# A nanobody against a DUF4142 protein

Our target is a DUF4142 domain-containing protein from Niabella ginsenosidivorans.

Target sequence: MLGSCGLNQKKAVDYNNSLVKIQQEAGLTIVNAENQINTAITGGDSAKAGRLMRETANFVRNAQKKLDSVKYEGEDFGMKAALAETLAFMNQVYAKDYQQWLRLQFAANPNPADLQKAQALMAGDHEKGTDLDKKFLSAQEQFAKNHNIRLIRQNLLK

Starting nanobody, numbered sequentially: QVQLVESGGGLVQAGGSLRLSCAASGRTFRYNPMGWFRQAPGKEREFVAVVTYSGDYTDYAHSVKGRFTISRDNAKNTVYLQMNSLKPEDTAVYYCAVVNIGILSYQPSYWGQGTQVTVSS

Modelled complex:
Amino acid sequence: MLGSCGLNQKKAVDYNNSLVKIQQEAGLTIVNAENQINTAITGGDSAKAGRLMRETANFVRNAQKKLDSVKYEGEDFGMKAALAETLAFMNQVYAKDYQQWLRLQFAANPNPADLQKAQALMAGDHEKGTDLDKKFLSAQEQFAKNHNIRLIRQNLLK
Amino acid sequence: QVQLVESGGGLVQAGGSLRLSCAASGRTFRYNPMGWFRQAPGKEREFVAVVTYSGDYTDYAHSVKGRFTISRDNAKNTVYLQMNSLKPEDTAVYYCAVVNIGILSYQPSYWGQGTQVTVSS
Repeated sequence: MLGSCGLNQKKAVDYNNSLVKIQQEAGLTIVNAENQINTAITGGDSAKAGRLMRETANFVRNAQKKLDSVKYEGEDFGMKAALAETLAFMNQVYAKDYQQWLRLQFAANPNPADLQKAQALMAGDHEKGTDLDKKFLSAQEQFAKNHNIRLIRQNLLK
Repeated sequence: QVQLVESGGGLVQAGGSLRLSCAASGRTFRYNPMGWFRQAPGKEREFVAVVTYSGDYTDYAHSVKGRFTISRDNAKNTVYLQMNSLKPEDTAVYYCAVVNIGILSYQPSYWGQGTQVTVSS
């Protein structure tokens, strides 16, 4: 009887797809938000840029809540934890780091050293986002190999 | 306001080198990241390189890593792009830009007029 082997693989596929859905929805939302935020910044509308950043942070917090509800009763090689780390990081960026940079960028008389520190923070955040994507993909590959699942990759960011 | 003037473009054989310069004016240049972008005929403008005001952070498009070097001289308000081992696919108009570093991408806010680089085989 083959039912238990097929059921275990189906549970693993369903789990992977639940995490991928959360990741992809967050990624598309952030791409759209970044375009609107840059347009507001270029147009000098710091209040709109700040609102868009807060709205993005709110969306990310809702994605964290969705992720918390996803359960799996097996070894996931750190997939959920890696995605949770990415969402927590994105929330910090849009709720704190980006807001700090925005205040300094639009201040009447910014201290140049403070602005340089804020730019370095945003550059570090840019790099950390890339590293966290690699961490999730690595965990996902281990999970798929363990369950003999073929993954389809998309590069949605660039 | 901000004015960006590129120079140093031209015709070069494959394998050759060029150095682009971008002279900037205006107070906001002193503290902003600066970058280079390029647009080949029939293509979208694409990121090439970025450097922060301090120079401590740089990044490059994958297609130019190891061949191109961005730098800046804040005393002269000038940004440079050293392009080595040039290939025909590097043929494009190169634009200097004032940049904001976003979490997903480098976001240009002001552009120069561009300088043509043509790499012959």

Every structure and binding outcome I describe is computed, not measured.

## CDR3 and target E34

Following I103T and L104W, predicted binding is sharply reduced. In the starting design, our reference, binder I103 nestles against target F89, M90, V93 and Y94. Threonine keeps the backbone hydrogen bonds to target E34 and H126, but of that hydrophobic cluster it packs against only F89. The tryptophan, meanwhile, rearranges the neighboring contacts. I suspect the lost packing, though both mutations may contribute.

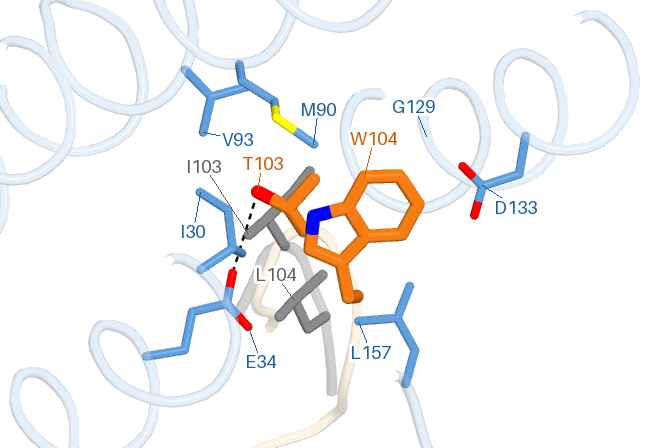
I103T and L104W near target I30, E34, M90 and V93, with old side chains gray, new ones orange and target residues blue. Each close-up shows one of several predicted models, with close polar atoms joined by dashes; the text follows the consensus of the predictions, so the two can differ.

Here's my read on G102A with S105T: probably a gain in affinity. Alanine's methyl group meets target E34 and Y98, while the backbone bond to H126 survives. Serine only grazed target H126, whereas threonine rests against V31 and hydrogen bonds to E34 through both backbone and side chain. These small additions plausibly tighten the fit, and this candidate becomes the reference.

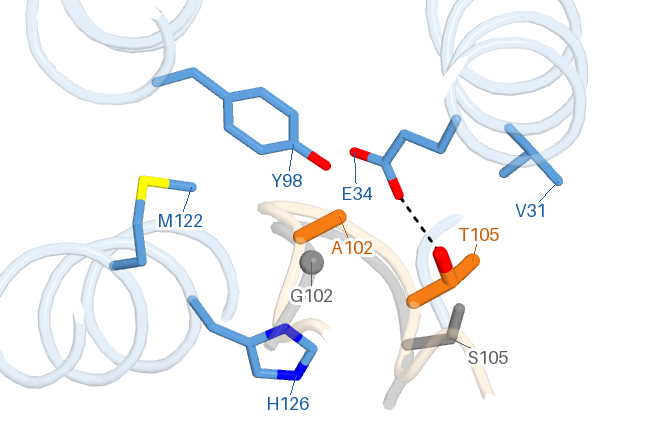
G102A and S105T beside target V31, E34, Y98 and H126.

The T105N and Y110V candidate, set against that reference, is a weaker binder in the prediction. Asparagine is polar too, but loses threonine's hold on target V31 and E34. Binder Y110 had only brushed target T42, so position 105 seems the likelier cause. We keep neither mutation.

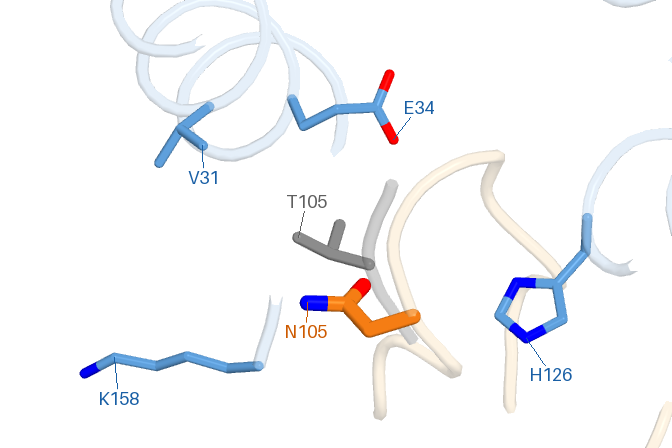
T105N with target V31, E34 and H126.

## CDR1 and CDR2

For Y53F with D59E, the predicted affinity flag points steeply down. Phenylalanine lies against target Q116 as tyrosine did. But binder D59 had a salt bridge to target K158, and the longer glutamate instead sits near target E127, another negative charge. Trading attraction for repulsion could explain the drop, and the reference stays.

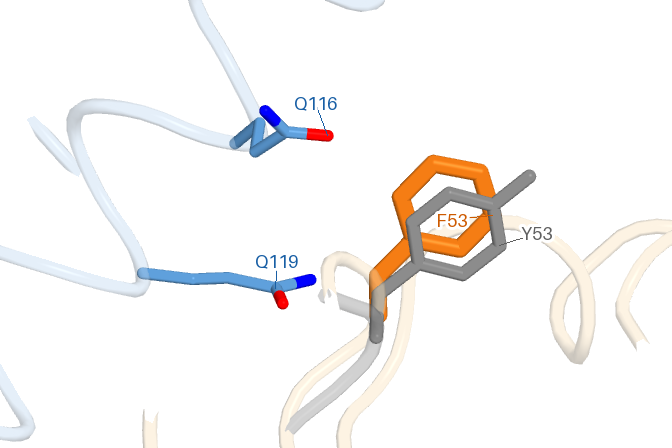
Y53F beside target Q116 and Q119.

Following N32L and D59M, modelled binding is greatly reduced. Binder N32 hydrogen bonded to target Q105, and D59 paired with target K158. Neither hydrophobic replacement can supply those interactions, but the candidate has no reliable pose, so I cannot describe its contacts. We discard it.

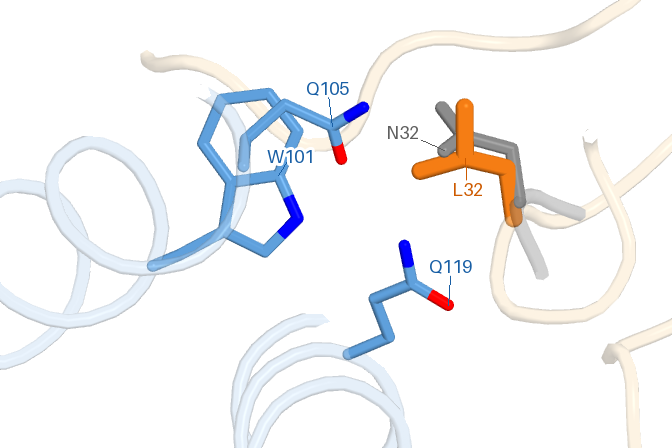
N32L laid onto the earlier design's pose, near target W101, Q105 and Q119.

My read on F29L with Y57F is probably no real difference in affinity. Binder position 29 only skims target Q105 either way. Phenylalanine at 57 keeps the contact with target A123 and adds E127, suggesting the hydroxyl matters little. The reference is unchanged.

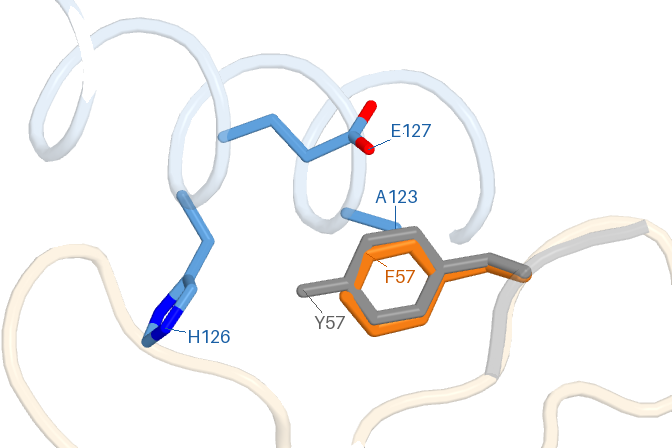
Y57F near target A123, H126 and E127.

The P33A and T52I candidate is predicted to be a stronger binder than the reference. Binder T52 hardly reached target A123; the larger, nonpolar isoleucine settles against Q119 and A120. Position 33 remains at the fringe of target Q119, while binder Y31 and Y53 gain backbone hydrogen bonds to that glutamine. Added packing and a backbone freed from proline may both help. We carry both forward.

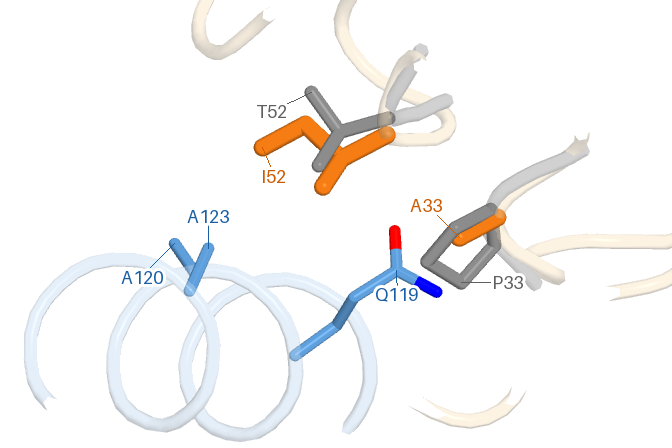
T52I and P33A beside target Q119, A120 and A123.

## Around target Q119, N38 and H126

A33D with P108N gets flagged for a large predicted loss of affinity. Binder A33 lay just within reach of target Q119, and P108 made a backbone hydrogen bond to target N38. Adding a charge or removing proline's rigidity might disrupt things, but no dependable pose emerges to tell us. Both are dropped.

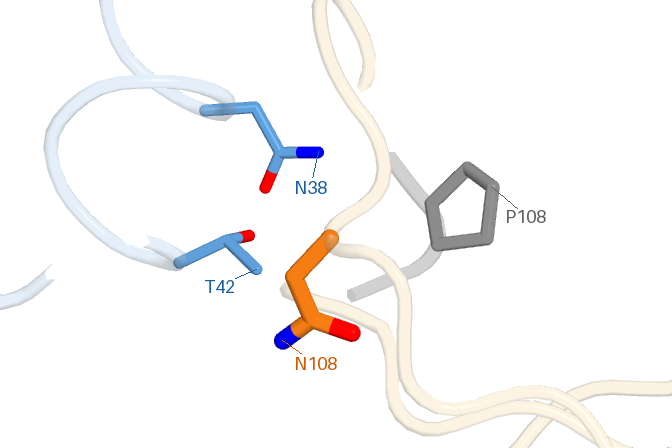
P108N laid onto the earlier design's pose, beside target N38 and T42.

Following A33N and Q107Y, computed binding is much reduced. Binder Q107 hydrogen bonded to target N35 and N38; tyrosine merely leans on N38. Asparagine at 33 gains contact with target Q119, but binder I52 and Y53 lose their packing and backbone bond there, respectively. Either disturbance could matter, and the reference holds.

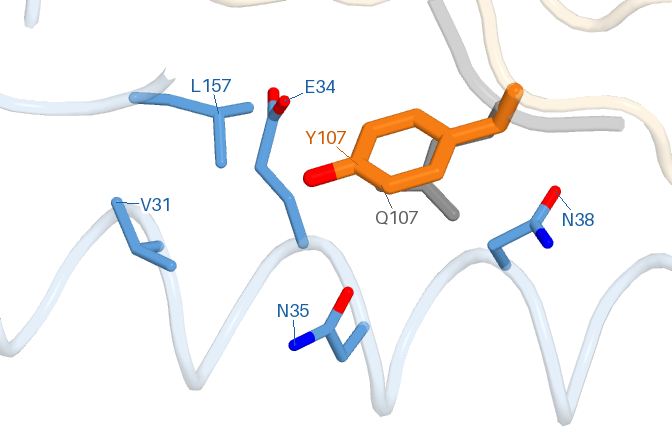
Q107Y near target E34, N35 and N38.

I read T105K with P108Q as probably a major loss in affinity. Lysine finds a hydrogen bond to target N35 but gives up threonine's contacts with V31 and E34. Glutamine preserves the backbone bond to target N38. Nearby, binder N100, A102 and I103 each lose an aromatic partner, suggesting a less snug loop. We keep neither.

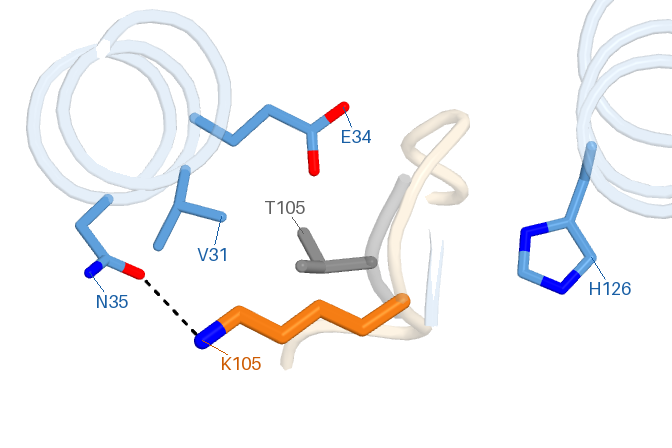
T105K with target V31, E34 and N35.

The A33S and Y106S candidate is expected to bind far more weakly than the reference. Binder A33 offered little direct contact, but Y106 both packed against and hydrogen bonded to target H126. Serine is probably too short to do both, although without a trustworthy pose that remains a guess. We set it aside.

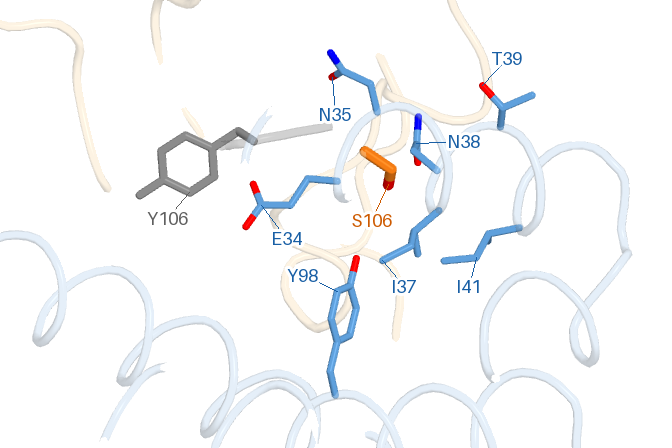
Y106S laid onto the earlier design's pose, near target E34, N38 and Y98.

With N100Q and S109Y, the predicted affinity flag is down. Both original residues hydrogen bonded to target N38, and both bonds disappear. Glutamine instead bonds to target W101 and touches Y98, while tyrosine rests on I41. The new contacts apparently do not repay the loss, so the reference stays.

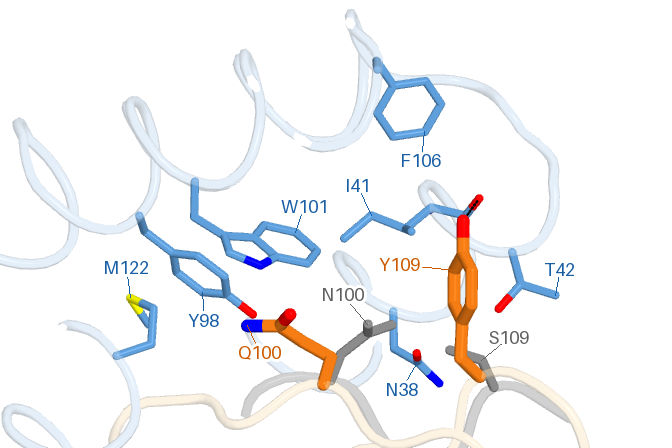
N100Q and S109Y among target N38, I41, Y98 and W101.

## The hydrophobic patches and their edges

Following Y31T and L104R, predicted binding is enhanced. Threonine retains target P112 and L115, giving up Q116 and the backbone bond to Q119. Arginine loses leucine's contacts with target G27 and V31, but still lies along I30 and M90 and now forms a salt bridge with D133. A long aliphatic stem with a charged tip plausibly suits this greasy surface with an acidic edge. The pair becomes our reference.

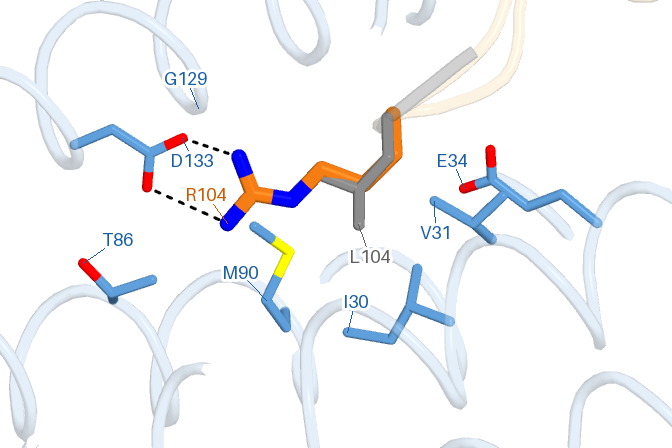
L104R beside target I30, M90 and D133.

My read on Y57N with N100M is a probable loss in affinity. Asparagine at 57 still touches target A123. Methionine spreads across target N38, Y98 and W101, but cannot replace binder N100's hydrogen bond to N38, and binder Q107 loses its bond there too. Again, packing seems a poor substitute for those polar contacts, and we keep neither mutation.

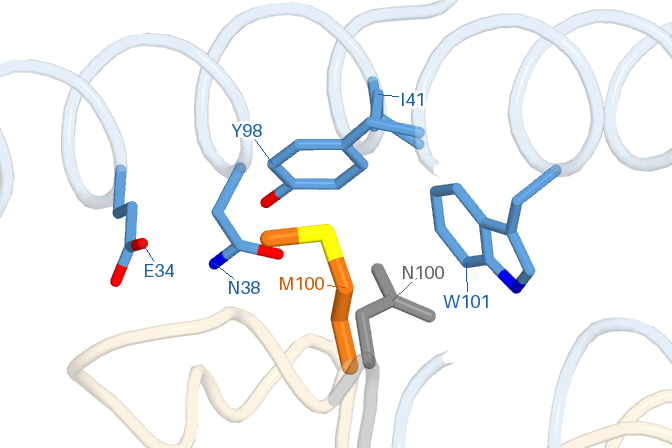
N100M near target N38, Y98 and W101.

Against the reference, the T31W and I103Q candidate is a weaker binder in the model. Tryptophan recovers target Q116 and the backbone bond to Q119. Glutamine keeps its backbone bonds but loses target M90 and Y94, and binder R104 also leaves M90. A polar amide probably fits this hydrophobic cluster poorly. The reference stands.

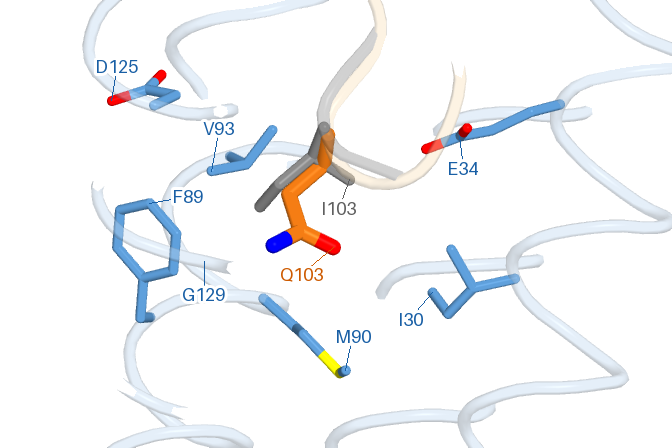
I103Q among target F89, M90 and V93.

For I103Q with R104S, predicted affinity is flagged as lower. Glutamine sheds the same contacts as before. Serine retains the backbone bond to target E34 but loses I30, M90 and the D133 salt bridge. Both changes plausibly cost something, and neither is kept.

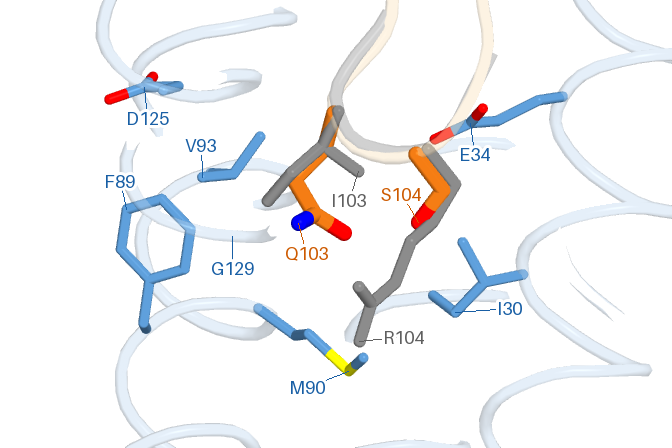
I103Q and R104S near target I30, E34, F89 and M90.

## The whole interface

The best design carries Y31T, P33A, T52I, G102A, L104R and S105T. It has a confidently modelled interface and is predicted to bind far better than the start.

Final sequence: QVQLVESGGGLVQAGGSLRLSCAASGRTFRTNAMGWFRQAPGKEREFVAVVIYSGDYTDYAHSVKGRFTISRDNAKNTVYLQMNSLKPEDTAVYYCAVVNIAIRTYQPSYWGQGTQVTVSS

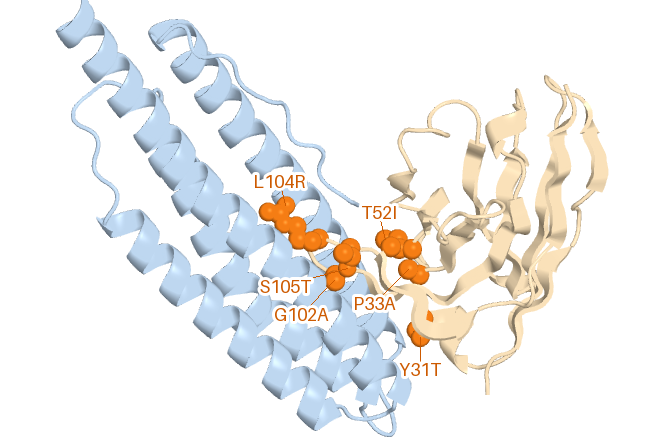
The final complex, with target pale blue, binder pale orange and side chains that differ from the start as orange spheres.

So what does this target want? Since mutations came in pairs, individual preferences are inferences. The predictions favor a CDR3 anchored by backbone hydrogen bonds to target E34 and H126. Binder 102 suits a small alanine, 103 a hydrophobic isoleucine against target F89, M90, V93 and Y94, and 104 an arginine reaching target D133. Threonine at binder 105 serves both target V31 and E34, while tyrosine at 106 engages target H126. Binder N100 and Q107 supply amides for hydrogen bonding to target N38.

Outside CDR3, the predictions favor alanine at binder 33 and isoleucine at 52, near target Q119, and retaining binder N32 and D59. Threonine appears sufficient at binder 31, against target P112 and L115.

They argue against polar residues at binder 103, longer polar side chains at 105, an acidic group close to target E127, and trading the hydrogen bonds around target N38 for extra bulk.